# Side-chain replacements in a minibinder against a Streptomyces nitroreductase

The target was a putative NAD(P)H nitroreductase from Streptomyces.

Target sequence: MDVITAMLTRRSTHHLTRPAPPDDEFAYLLKIAATAPDHGRLHPWRWILLRDDQAAQLTHLARRLKRATSPTTATPAAASPPAPLVATLVFTPTPHHKVPTWEQLAATSAMTNNLQLLLHTRGFASIWRTGTTLQHPRIRRFHGLAASEHLLGWLHIGTATTAPQPRRTLADTATKISTHSAADASEDLPDAAEAASAPPLVDALFPARP

Starting binder sequence: GPEFTEDDLRELATETLKFLLVQLHIELAEVEEAMANGEGDPEANARERANYIQNIEDTTRILRERAAAEAAQ

This is the structural model for those sequences.
Amino acid sequence: MDVITAMLTRRSTHHLTRPAPPDDEFAYLLKIAATAPDHGRLHPWRWILLRDDQAAQLTHLARRLKRATSPTTATPAAASPPAPLVATLVFTPTPHHKVPTWEQLAATSAMTNNLQLLLHTRGFASIWRTGTTLQHPRIRRFHGLAASEHLLGWLHIGTATTAPQPRRTLADTATKISTHSAADASEDLPDAAEAASAPPLVDALFPARP
Amino acid sequence: GPEFTEDDLRELATETLKFLLVQLHIELAEVEEAMANGEGDPEANARERANYIQNIEDTTRILRERAAAEAAQ
């Protein structure tokens, strides 16, 4: 499958059954995914694989914790069965004099996107799940995380139980592109404060303390 | 009640609390958008909103306490 077809046909998939990739196939695809841009080649991430009963235990724990905060009289009527594989994405940033945390997060996200595309090319489906429950002390203890490690989410991985979805409808991105021209430049160049006023994406996601 | 008790929050490292705080604001904004659009159950949304606000306040307070303790050392 070529890369364009992979990008147009991969969809986040909630209903997952066996098979999931075995350990050796996951490891092989991860080596390829790790070719994503990564300043300093830090690989500031690791994966924890939870299969079958372990995936179910994590899924049920996360649901119990979320349910306790949103008390309703109704049990969720249509909760999906646990995926056969849950891969926990752990962010392991390294203090580095030249590579800030936001670049390390970008590298981790790029690797994860590569992995999801590669899984799709091998006939697997996946969804990347997030939320506040990732940071719960009980979830952290379940995974045995060190204090400096952060959960960025879970990949639920398996085989889709539904028919393939149609190719993606593409958004119009023409307004996201501009071509620089000296004729369009202002008489004065922007000063350093104006050029630095837009935060990097990581700063927008992790704002200064309130 | 809120997803995190004060004891849960005090168990977390300072950098983890900073990650959590961002996620709490994202989820608060999502429930407030649902309320503004009339989506979902109004009473359930109001409870969720209050729970997120409580966790944001508690997390912020703990972060301020830790910053003050570091400055005094």
């Amino acid at each position: 499958m070529d890369v364009i077809t992979a990008m147009l046909t991969r969809r986040s998939t909630h209903h997952l059954t066996r098979p999931a990739p075995p350990d050796d196939e996951f490891a092989y695809l991860l080596k390829i995914a790790a070719t994503a841009p990564d300043h300093g080649r830090l690989h500031p991430w690791r994966w924890i694989l939870l299969r079958d009963d372990q995936a179910a235990q994590l899924t049920h724990l996360a649901r119990r914790l979320k349910r306790a905060t949103s008390p309703t009289t109704a049990t969720p009527a249509a909760a999906s069965p646990p995926a056969p594989l849950v891969a926990t994405l752990v962010f392991t940033p390294t203090p580095h004099h030249k590579v800030p945390t936001w670049e390390q997060l970008a590298a981790t996200s790029a690797m994860t996107n590569n992995l999801q595309l590669l899984l799709h090319t091998r006939g697997f489906a996946s969804i990347w799940r997030t939320g506040t429950t990732l940071q719960h002390p009980r979830i952290r203890r379940f995974h045995g995380l060190a204090a400096s490690e952060h959960l960025l989410g879970w990949l639920h991985i398996g085989t889709a139980t539904t028919a393939p979805q149609p190719r993606r409808t593409l958004a119009d991105t023409a307004t996201k592109i501009s071509t620089h021209s000296a004729a369009d430049a202002s008489e004065d160049l922007p000063d350093a404060a104006e050029a630095a006023s837009a935060p990097p994406l990581v700063d927008a996601l992790f704002p200064a303390r309130p | 009640g809120p997803e995190f008790t004060e004891d849960d929050l005090r168990e977390l490292a300072t950098e983890t609390l900073k990650f959590l705080l961002v996620q709490l604001h994202i989820e608060l904004a999502e429930v407030e958008e649902a309320m503004a659009n009339g989506e979902g159950d109004p009473e359930a949304n109001a409870r969720e909103r209050a729970n997120y606000i409580q966790n944001i306040e508690d997390t912020t307070r703990i972060l301020r306490e830790r910053a003050a303790a570091e400055a005094a050392q």

All structures and outcomes here were computed predictions, and none was confirmed by experiment.

## 1. A13->E and E15->M

The first design, with the binder replacements A13->E and E15->M, was predicted to be advantageous over the start. In helix 2, E15 had only grazed target H150, whereas M15 lay against target P93, T101 and H150. Loop residue 13 stayed peripheral. A flexible nonpolar chain probably suited this patch better than a carboxylate, although neither replacement was tested alone. The design became the current lead.

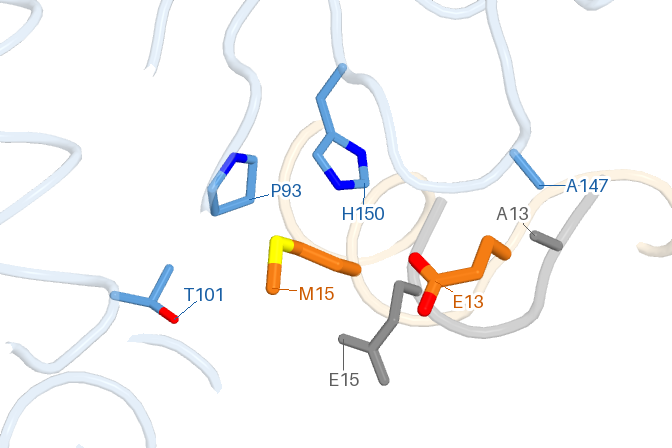
E15->M and A13->E, with old side chains in gray, new ones in orange, and target P93, T101, A147 and H150 in blue. Dashes in these pictures mark polar contacts in a single prediction; the text goes by what most predictions agree on, which may be fewer bonds.

## 2. E13->N and R47->Q

Together, E13->N and R47->Q were predicted to be tolerated, with no real gain. Residue 13 went from brushing target A147 to hydrogen bonding with its backbone, and residue 47 in helix 3, previously without a steady partner, reached target P71. Extra contacts thus did not guarantee improvement, and the lead was unchanged.

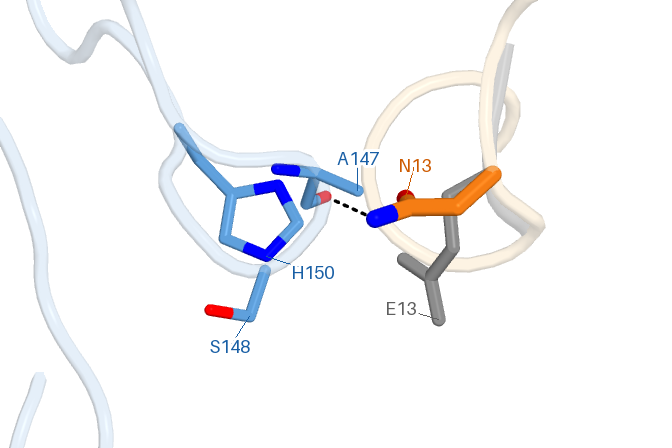
E13->N beside target A147, S148 and H150.

## 3. K18->Q and L24->F

The helix 2 replacements K18->Q and L24->F were expected to hurt severely. Residue 18 exchanged target F206 for V202, while F24 rested on target T132 as leucine had. The contacts did not explain so large a loss, and neither replacement was kept.

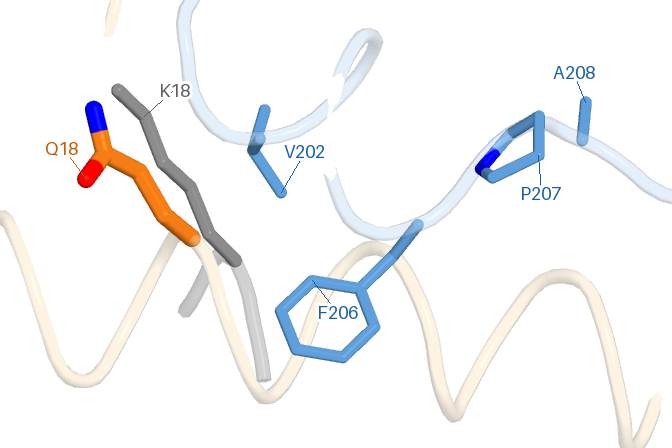
K18->Q near target V202 and F206.

## 4. F19->D and L20->Q

Combining F19->D with L20->Q was predicted to be highly damaging. In the lead, F19 sat against target F91, H150 and L152, and L20 against target T132 and Q135. The variant could not be placed reliably and was discarded. Making two nonpolar residues polar probably removed much of the surface through which helix 2 docked.

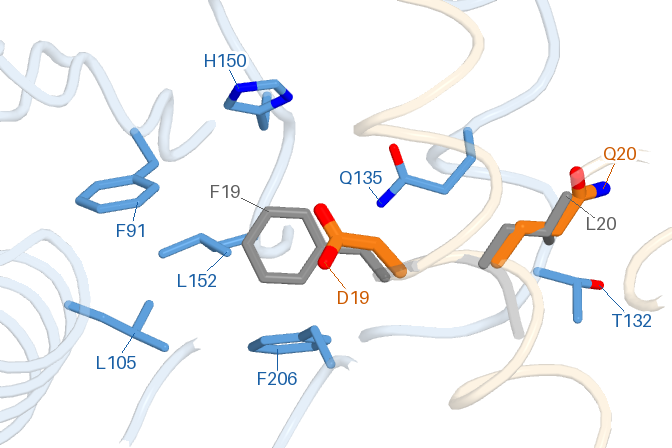
F19->D and L20->Q laid onto the lead's pose, with target F91, T132, Q135, H150 and L152.

## 5. T16->D and Q23->A

T16->D and Q23->A, both in helix 2, were expected to help greatly. T16 had touched target Q135 and hydrogen bonded to target H150. D16 kept that bond and added a salt bridge to target R140. A23 met target G131 and T132 just as the larger glutamine had.

Pairing a carboxylate with the arginine was a plausible source of the gain, but alanine's small size and preference for helices may also have contributed. This design became the current lead, carrying E13 and M15 forward.

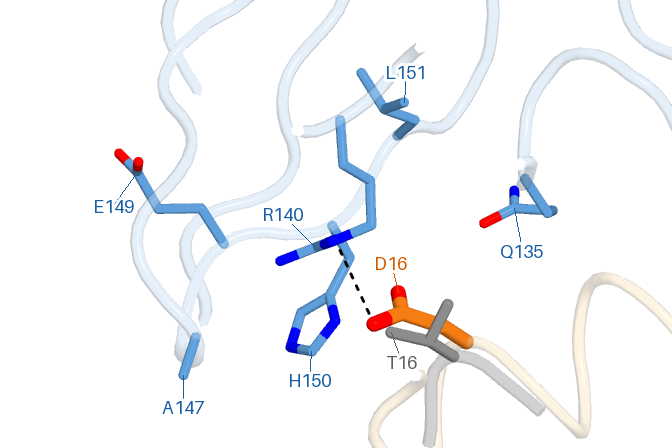
T16->D among target Q135, R140 and H150.

## 6. L20->V and L24->V

A design with L20->V and L24->V was expected to hurt. V20 retained target Q135 but no longer reached target T132, which residue 24 still touched. Valine is shorter than leucine and less favorable in a helix, and either property could have mattered. Both leucines stayed.

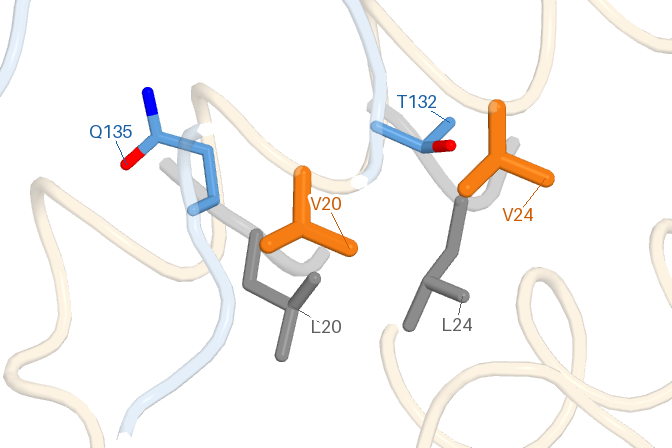
L20->V and L24->V facing target T132 and Q135.

## 7. F19->Y and A23->I

The pair F19->Y and A23->I was predicted to be damaging and was dropped. Y19 kept target L152 and gained L134, but lost the phenylalanine's contacts with target Q135 and H150. I23 found no partners beyond alanine's. The added hydroxyl and bulk may have shifted how helix 2 sat.

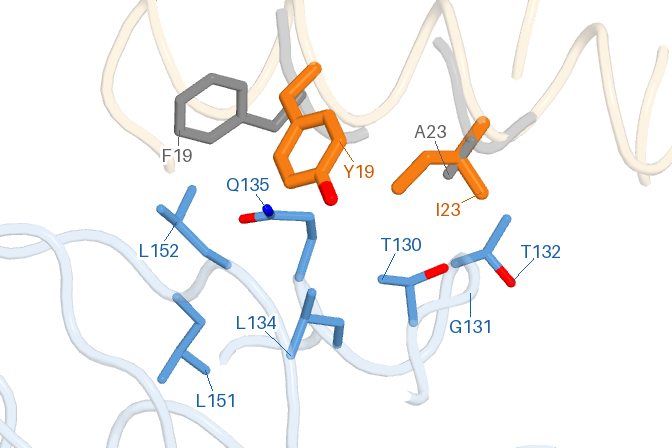
F19->Y and A23->I with target G131, T132, L134, Q135 and L152.

## 8. E11->P and M15->A

With E11->P and M15->A, the predicted damage was severe, and no dependable binding arrangement emerged. The lead's E11 had lain on target P137 and paired with target R141, while M15 covered target F91, P93 and H150. Proline removed the charge and may have distorted helix 1, and alanine was probably too short to replace methionine. The lead stood.

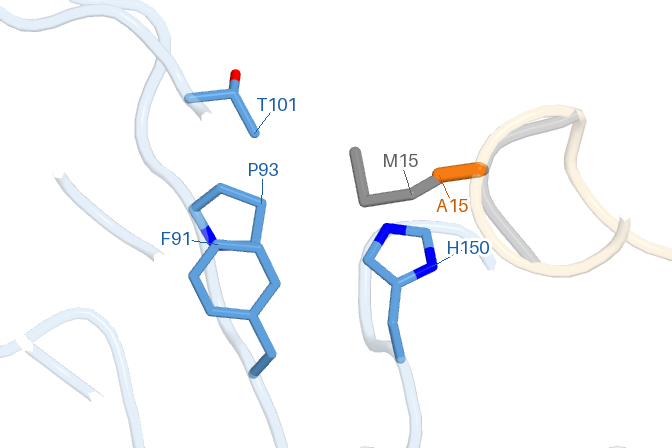
M15->A laid onto the lead's pose, with target F91, P93, T101 and H150.

## 9. F4->L and F19->M

F4->L with F19->M was expected to hurt badly. Loop residue F4 had spanned target T132, Q135, H136 and P137, of which leucine kept only H136. M19 likewise held only target L152, and binder E3 lost its salt bridge to target K66. Broad aromatic rings apparently supplied coverage that nonpolar character alone did not, though the two effects could not be separated. Both phenylalanines were retained.

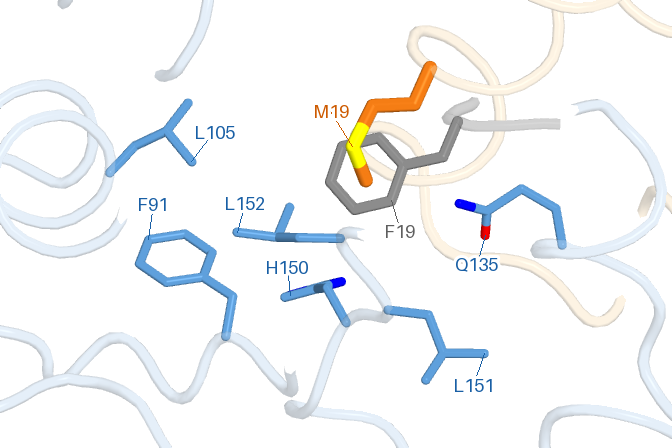
F19->M near target Q135, H150 and L152.

## 10. L12->N and N51->Q

Introducing L12->N and N51->Q was predicted to be damaging. Loop residue 12 traded nonpolar contact with target P137 for a hydrogen bond to the target's Q135 backbone. In helix 3, Q51 touched target T69 without asparagine's bond to its backbone. Binder E3 also lost its salt bridge and hydrogen bonds. The new contacts apparently failed to compensate, and the lead remained.

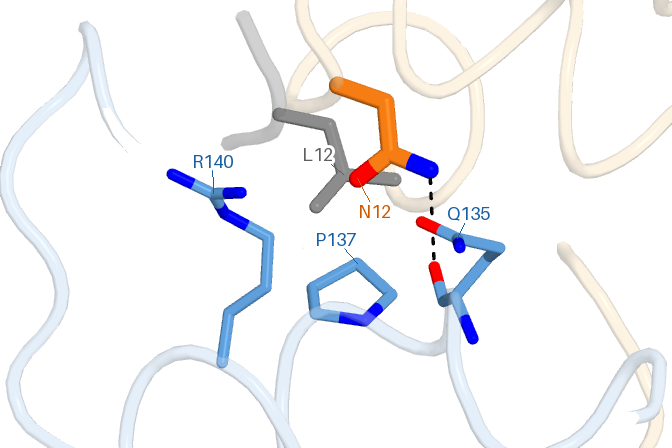
L12->N beside target Q135, P137 and R140.

## 11. E11->D and L20->I

E11->D and L20->I were expected to hurt greatly and were not adopted. One methylene shorter than glutamate, D11 lost steady contact with target P137 and R141. I20 kept target Q135 but lost T132, as valine had. Charge and hydrophobicity were conserved, suggesting that reach and shape mattered at one or both sites.

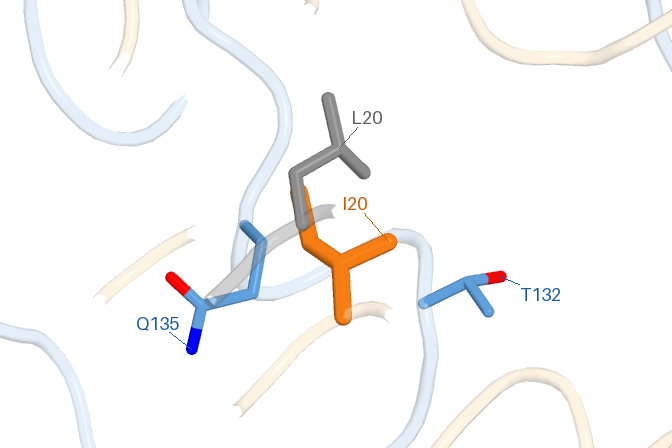
L20->I facing target T132 and Q135.

## 12. E3->M and M15->L

The replacements E3->M and M15->L were predicted to be tolerated. Loop residue 3 gave up its salt bridge to target K66 and hydrogen bonds to target T132 and T133, but spread onto target L65 and H136. L15 kept target F91 and H150 while losing P93. Wider packing may have offset these losses. Without a gain, the lead was unchanged.

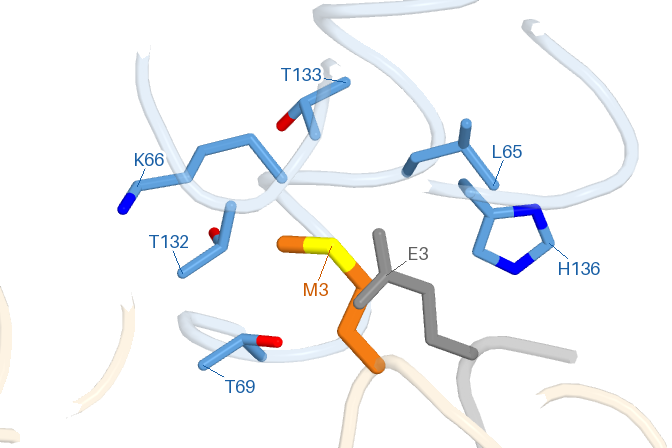
E3->M among target L65, K66, T69, T132, T133 and H136.

## 13. D16->M and L20->F

Pairing D16->M with L20->F was predicted to be very damaging, and the binder settled in a different position. M16 touched target F91 and H150 but lacked aspartate's salt bridge and hydrogen bond. F20 added target L134 to leucine's partners. The missing charge, the larger ring or both may have displaced helix 2, and the design was set aside.

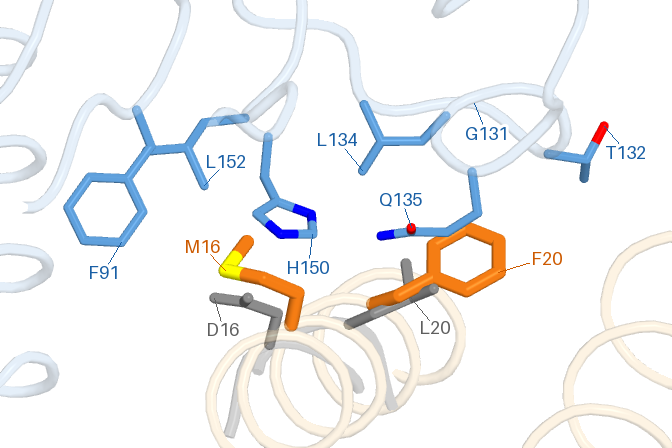
D16->M and L20->F with target F91, T132, L134, Q135 and H150, the old binder laid onto the new pose.

## 14. F19->S and A23->L

F19->S plus A23->L was expected to hurt severely. S19 hydrogen bonded to target Q135 but gave up the ring's contacts with target H150 and L152. L23 touched the same target residues as alanine, G131 and T132. A small polar group seemed a poor substitute for the ring, although bulk at 23 may have shared the blame. Neither was carried forward.

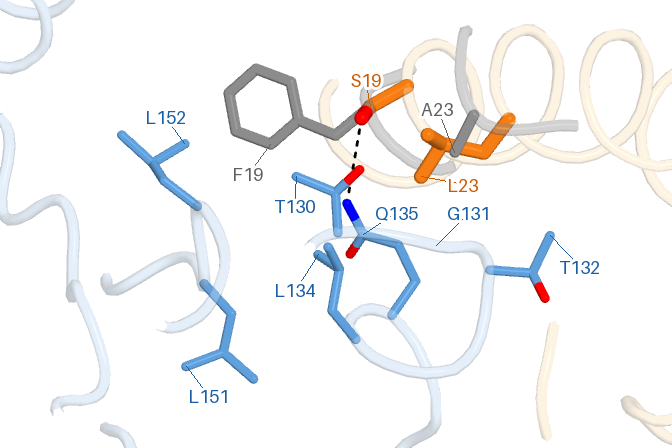
F19->S and A23->L near target G131, T132, Q135 and L152.

## 15. F19->Q and E27->R

For F19->Q with E27->R, the prediction was strongly damaging. Like serine, Q19 replaced ring packing with a hydrogen bond to target Q135. Further along helix 2, E27 had paired with target K66 and hydrogen bonded to target T132. Arginine lost those interactions and put a positive charge near the lysine, probably adding repulsion. The current lead was kept.

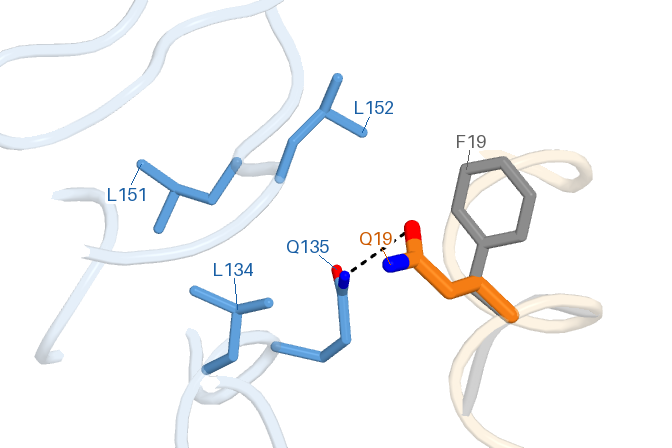
F19->Q with target L134, Q135 and L152, the old binder laid onto the new pose.

## 16. E3->L and D8->E

E3->L and D8->E were expected neither to help nor to hurt, so the lead stayed. Much like methionine, L3 exchanged glutamate's polar bonds for packing that extended to target L65 and H136. In helix 1, E8 kept aspartate's contact with target P137 and added a hydrogen bond to target H136. Position 3 again appeared to accept a nonpolar chain.

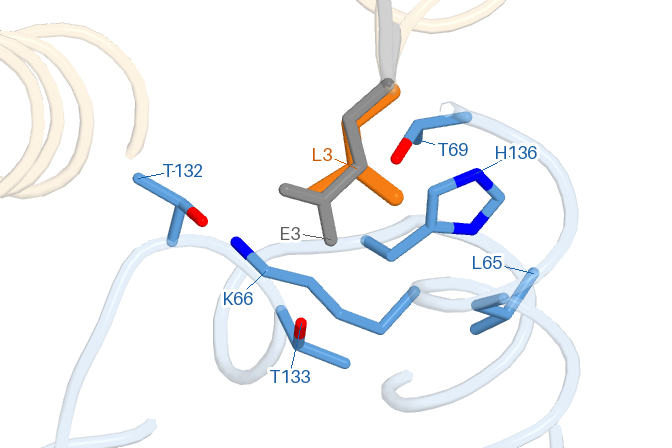
E3->L among target L65, T69, T132, T133 and H136.

## 17. D8->E and D16->N

Making D8->E alongside D16->N was predicted to be highly damaging. E8 still lay on target P137, and N16 still hydrogen bonded to target H150, but the salt bridge to target R140 was gone. Since D8->E had been tolerated in design 16, and asparagine closely matches aspartate in size, the lost charge was the likeliest cause. Neither replacement was kept.

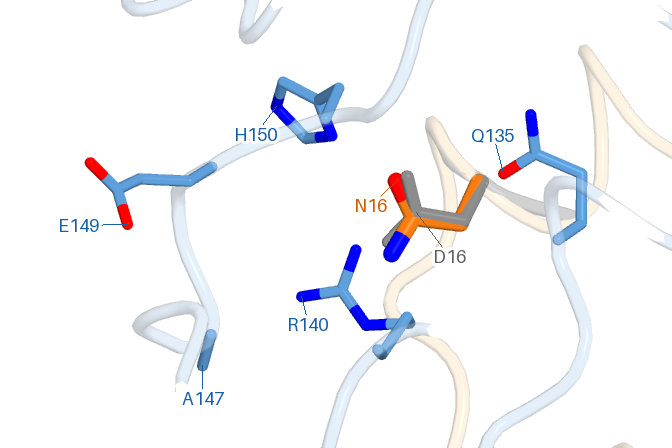
D16->N with target R140 and H150, the old binder laid onto the new pose.

## The final design and what the target favored

Design 5 was the best overall, carrying A13->E, E15->M, T16->D and Q23->A. It was predicted to be far better than the start, with a confidently modelled interface.

Final binder sequence: GPEFTEDDLRELETMDLKFLLVALHIELAEVEEAMANGEGDPEANARERANYIQNIEDTTRILRERAAAEAAQ

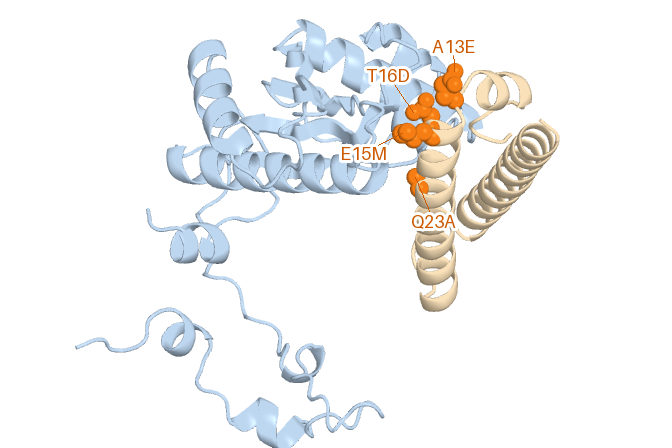
The final complex, with the target in pale blue, the binder in pale orange and side chains that differ from the start as orange spheres.

The predictions favored acidic binder residues facing the target's basic ones: D16 with target R140, E11 with target R141, and E27 with target K66. The case for charge was clearest at 16, while position 11 appeared to need glutamate's length.

Around these pairs, they favored closely fitted nonpolar side chains. Binder F4 and L12 lay around target P137, methionine or leucine at 15 met target F91 and H150, and F19 covered target Q135, H150 and L152. Binder L20, a small A23 and L24 gathered around target T132. Binder positions 3, 8, 13 and 47 allowed some variation.

The predictions argued against neutralizing binder D16, placing a positive charge near target K66, swapping nonpolar packing for isolated hydrogen bonds, or enlarging binder residue 23. Every design that replaced F19 or L20 fared worse, even with similar chemistry. Because replacements always came in pairs, these preferences for single positions remained inferences.